User: The target is UniProt Q56419: MEGRTLEEVQEEVFKRHGVLVPKKELEDLAKALEEAGLLLTEKVEARLKEEEEKLKRERPMRLAGLSYPEGEREARAFLEAFRASYPGEGEEARVLLMPHLEPSRVPEVYGAALAALEKTPPPERIYLVGVAHRPLKEKAAALPVPFQTPFGPALPDLPALQALDALLPFELFNTPLAFREEHSLELPLFFLKGRFPEARVLPLLVARRSPELGEALKVVLRDFPGLLVLAVDLSHVGPRFGDTPLTRTLAEEARRRDLGFLERLAEGEPEAALAFLGANPTRIDGVEVVASLLPLLRERKGKVLAHRLDLEAPTLSAVGAGTLVL

The starting minibinder is: SPIEEAKRLIEEAIRLAQEGREEEALEKLKEAIKILIENGASPEEVAEIAFRAAMELVRRGAPPELILRLVKEVARAAEEAGASPETVRKIAIEAYDRIREEVG

Reply: Every structure and binding effect discussed here is computed, not measured.

User: Binder Arg69 forms a salt bridge with target Glu171. Does the Arg69 to Tyr mutant bind more tightly than the start?

Reply: No, predicted binding is far weaker, and no reliable pose emerges. Losing the charge pair may be responsible. The start remains the working design.

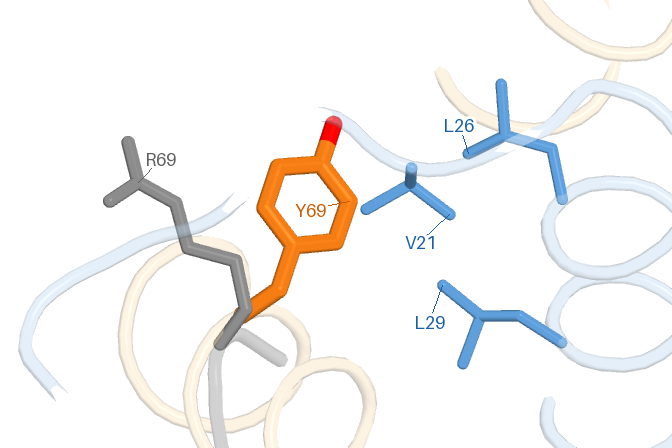
Arg69 to Tyr, old binder overlaid on the new pose, with the old side chain gray, the new orange, and target Val21, Leu26 and Leu29 blue. Here and below, any dashes link polar atoms that lie close in one sampled model; a bond that most other predictions lack is treated as absent in the text.

User: Binder Ala75 has no stable contact, and Arg89 rests against target Glu215. Do Ala75 to Val and Arg89 to Gln make the binder less effective?

Reply: No, it is predicted to be about equally effective, and neither is kept. The pose shifts, Val75 grazes the target, and Gln89 hydrogen-bonds to the backbone of target Leu167 and Glu212, apparently without net benefit.

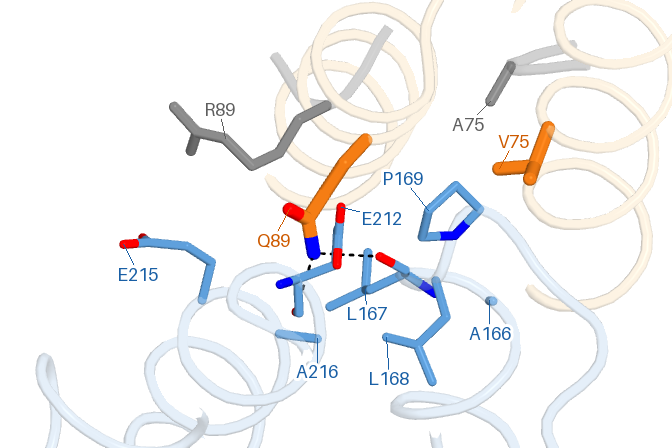
Arg89 to Gln and Ala75 to Val, with target Ala166, Leu167 and Glu212.

User: Does Arg89 to Gln impair binding when paired with Val103 to Arg, at a position without target contact?

Reply: Yes, modelled binding is impaired. Gln89 makes those same backbone bonds and Arg103 engages nothing, so the contacts leave the decline unexplained.

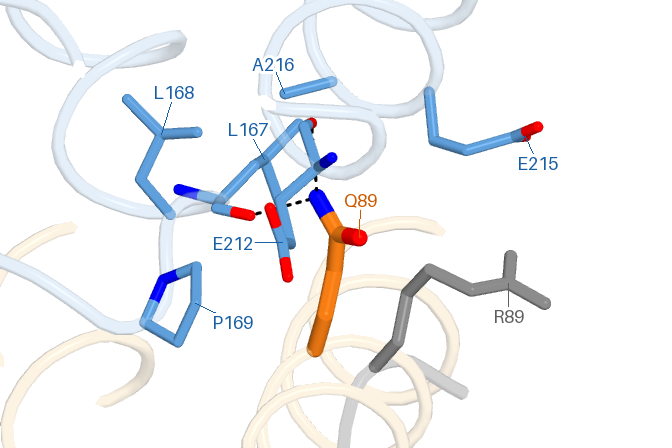
Arg89 to Gln, with target Leu167, Glu212 and Glu215.

User: Binder Glu79 also lacks a steady partner. Does Glu79 to Lys with Arg89 to Gln bind more tightly?

Reply: Yes, far more tightly in the prediction, and this becomes the working design. Lys79 hydrogen-bonds to the backbone of target Pro169, while Gln89 makes its backbone bonds and leans on that proline. Together they may secure this target loop.

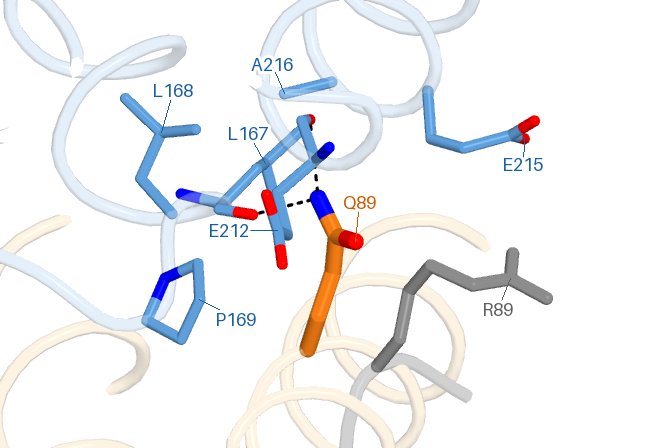
Arg89 to Gln, with target Leu167, Pro169 and Glu212.

User: Is the binder less effective with Lys79 to Glu, at that Pro169 contact, plus Ile99 to Phe, at a noncontacting position?

Reply: Yes, it is predicted to be much less effective. Glu79 only brushes target Pro169, and Phe99 finds no partner. Glutamate cannot donate lysine's hydrogen bond, which may contribute.

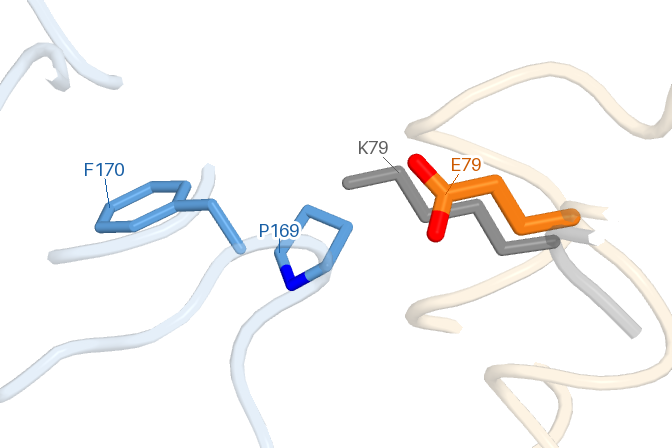
Lys79 to Glu, with target Pro169 and Phe170.

User: Binder Ile93 sits against target Leu167 and Val219. Does Ile93 to Val with Lys79 to Glu impair binding?

Reply: Yes, computed binding suffers. The shorter valine scarcely reaches that hydrophobic patch, and the Lys79 bond is gone. Either loss could matter.

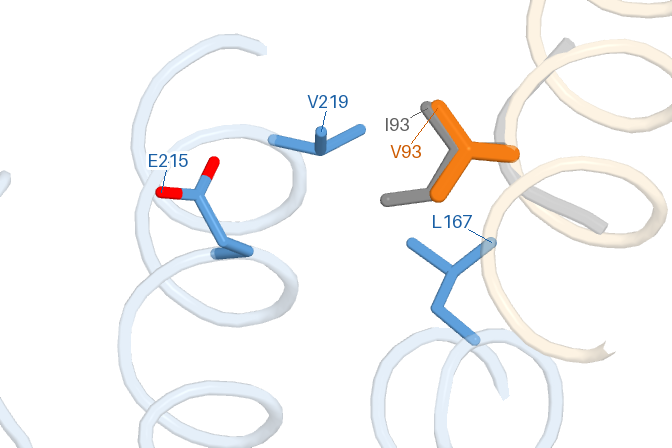
Ile93 to Val, with target Leu167, Glu215 and Val219.

User: Binder Gln89 bonds to the backbone of target Leu167 and Glu212. Does Gln89 to Leu with Lys79 to Glu tighten binding?

Reply: No, predicted binding is far weaker. Leu89 lies against target Glu215, and binder Pro85 and Ile93 lose their hold on target Pro169 and Leu167, respectively. Neither new side chain can donate a hydrogen bond, which probably loosens this region.

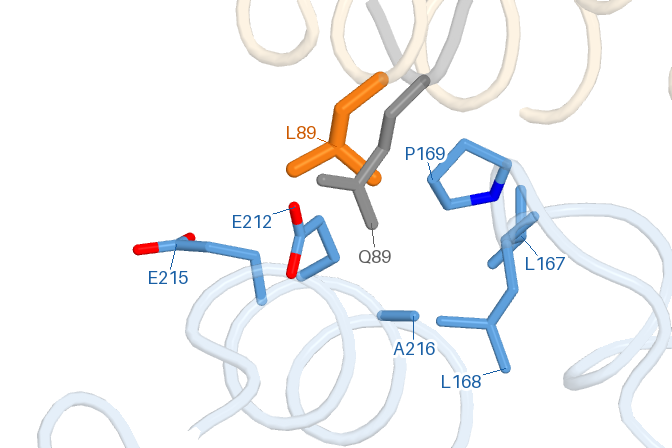
Gln89 to Leu, with target Leu167, Glu212 and Glu215.

User: Binder Glu86 lies near the similarly charged target Glu212. Do Glu86 to Asp and Lys79 to Glu make the binder less effective?

Reply: Yes, it is expected to be less effective. Asp86 withdraws from the like charge, but any relief seems too small to offset losing the bond from Lys79 and the packing of Gln89 against target Pro169.

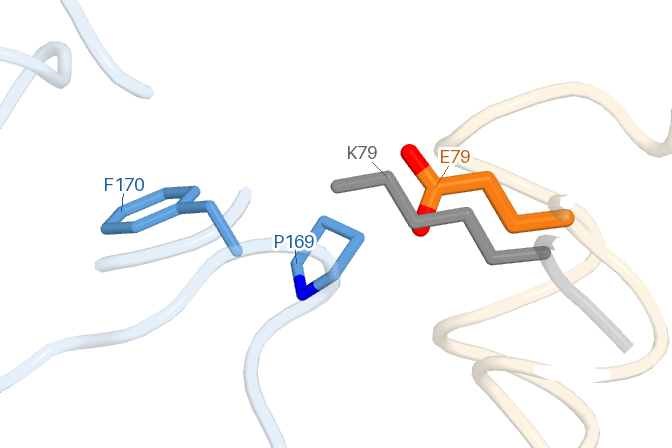
Lys79 to Glu, with target Pro169 and Phe170.

User: Binder Ala53 has no target contact, Val71 grazes target Ala166, and Pro85 meets target Pro169. Do Ala53 to Leu, Val71 to Ile, Pro85 to Arg and Lys79 to Glu together impair binding?

Reply: No, they slightly improve predicted binding, and all four enter the working design. The larger Ile71 settles against target Ala166, while Arg85 keeps the proline contact and forms a salt bridge with target Glu138. Leu53 stays clear of the target. Something in this set apparently compensates for the lost Lys79 bond.

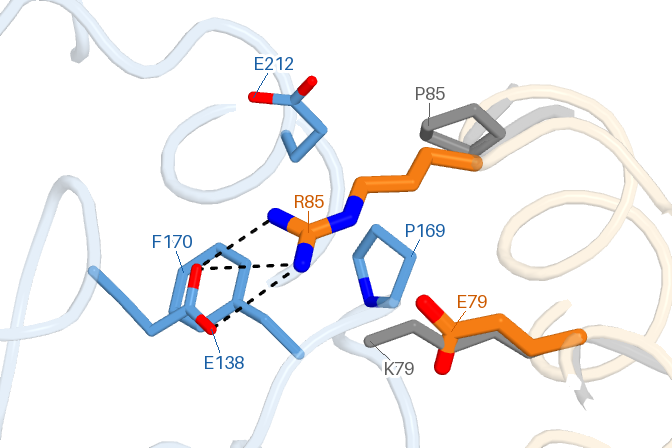
Pro85 to Arg and Lys79 to Glu, with target Glu138 and Pro169.

User: With binder Arg85 now paired to target Glu138, does Arg85 to Pro alone give tighter binding?

Reply: No, computed binding is essentially unchanged, so Arg85 stays. Proline still contacts target Pro169, suggesting that the salt bridge adds little and the preceding gain owes more to Ile71 or Leu53.

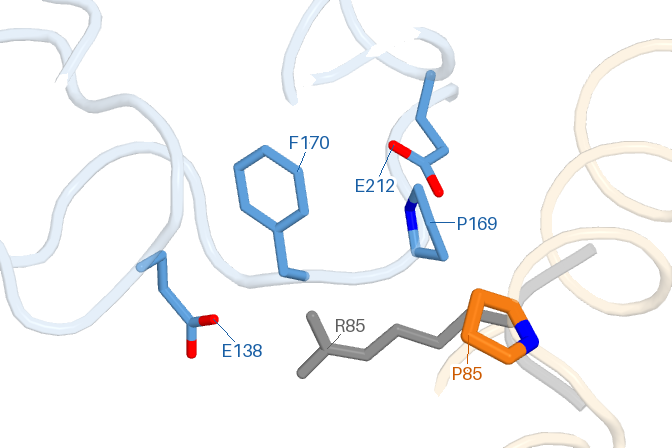
Arg85 to Pro, with target Glu138, Pro169 and Glu212.

User: Binder Glu65 makes a backbone hydrogen bond to target Gln162, Val88 touches target Pro169, and Gln89 holds the target backbone. Do Glu65 to Asn, Val88 to Asp and Gln89 to Val leave the binder less effective?

Reply: Yes, far less effective by prediction. Asn65 and Val89 only skim the target, with the hydrogen bonds gone, and Asp88 puts a charge against the nonpolar proline ring. Each could contribute.

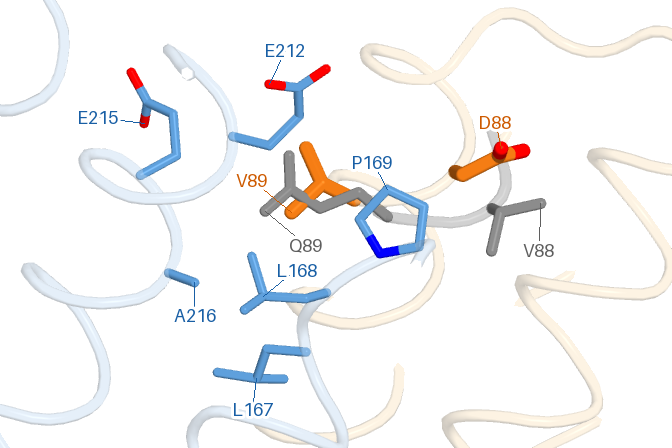
Gln89 to Val and Val88 to Asp, with target Leu167, Pro169 and Glu212.

User: Binder Ile49, in helix 3, has no lasting target contact. Does Ile49 to Met impair binding?

Reply: No, modelled binding improves slightly, and the substitution is kept. Met49 is also off the interface, so contacts do not explain the gain.

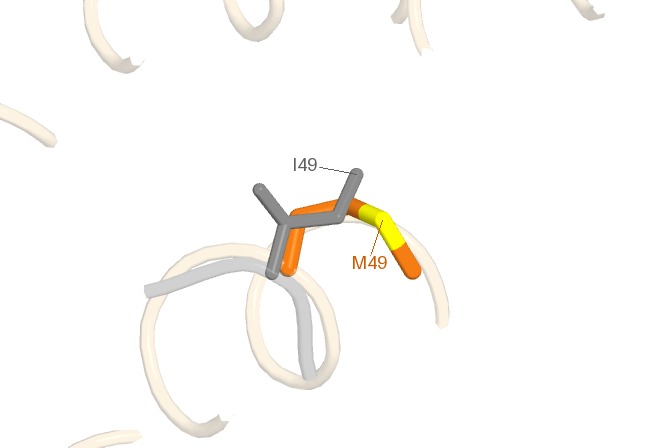
Ile49 to Met, with no target residue near enough to draw.

User: Binder Arg76 forms a salt bridge with target Glu171. Does the Arg76 to His mutant bind more tightly?

Reply: No, predicted binding is weaker. Histidine, shorter and mostly neutral, probably cannot sustain the bridge. Binder Glu65 also loses its bond to target Gln162, and binder Lys72 its contact with target Ala166.

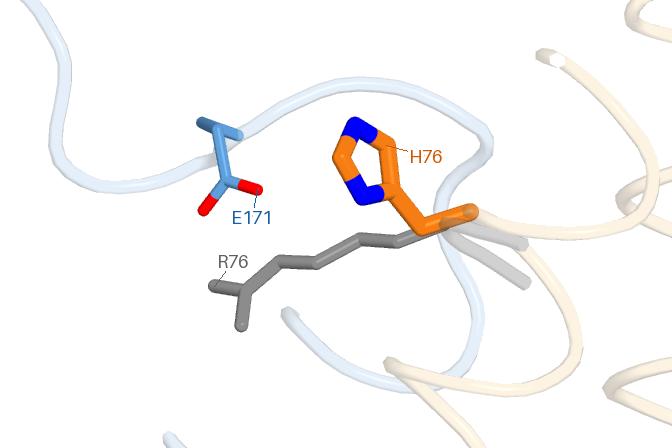
Arg76 to His, with target Glu171.

User: Binder Ile93 and Tyr96 cover target Leu167 and Val219, and the tyrosine hydrogen-bonds to target Asp223. Do Ile93 to Tyr, Tyr96 to Glu and Arg76 to His make the binder less effective?

Reply: Yes, it is predicted to be far less effective, with no trustworthy pose. Crowding at position 93, a negative charge near target Asp223 and the missing Arg76 bridge are all plausible causes.

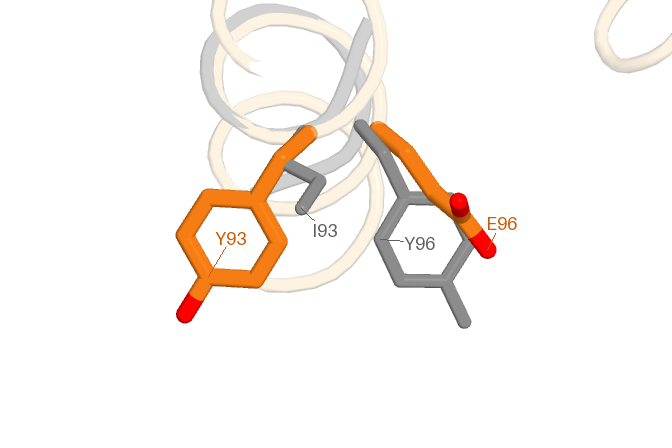
Tyr96 to Glu and Ile93 to Tyr, old binder overlaid on the new pose.

User: Which design is best overall, and what does this target want?

Reply: The working design carrying Met49, Leu53, Ile71, Arg85 and Gln89 is predicted to bind far better than the start: SPIEEAKRLIEEAIRLAQEGREEEALEKLKEAIKILIENGASPEEVAEMAFRLAMELVRRGAPPELILRLIKEVARAAEEAGASRETVQKIAIEAYDRIREEVG

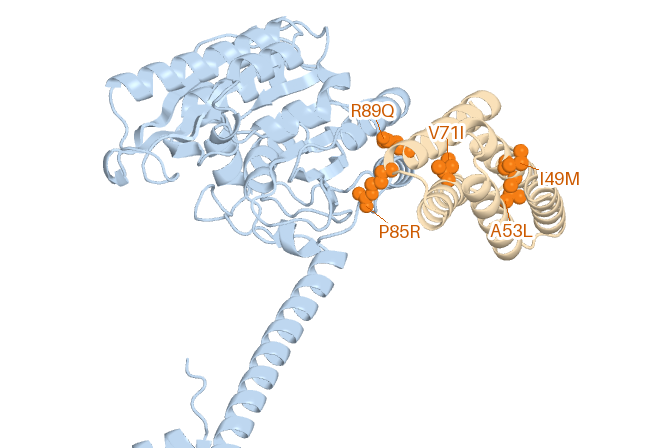
The whole complex, target pale blue and binder pale orange, with substituted side chains as orange spheres.

The predictions favor an interface carried by binder helices 4 and 5. Nonpolar surfaces meet where binder Leu68 and Ile71 cover target Ala163 and Ala166, binder Val88 touches target Pro169, and binder Ile93 and Tyr96 cover target Leu167 and Val219.

They also favor hydrogen-bond donors for the target backbone, namely Gln89 and Lys72. Lys79 seems helpful but dispensable, and position 85 accepts arginine or proline. Charges are complementary: binder Lys72, Arg76, Asp97 and Arg100 pair with target Asp165, Glu171, Arg222 and Asp223, respectively, though among these only Arg76 is varied.

The predictions disfavor Tyr69 and His76 in the binder. Less certainly, because the evidence comes from combined substitutions, they also disfavor aliphatic residues at 89, resizing Ile93, and acidic residues at 88 or 96.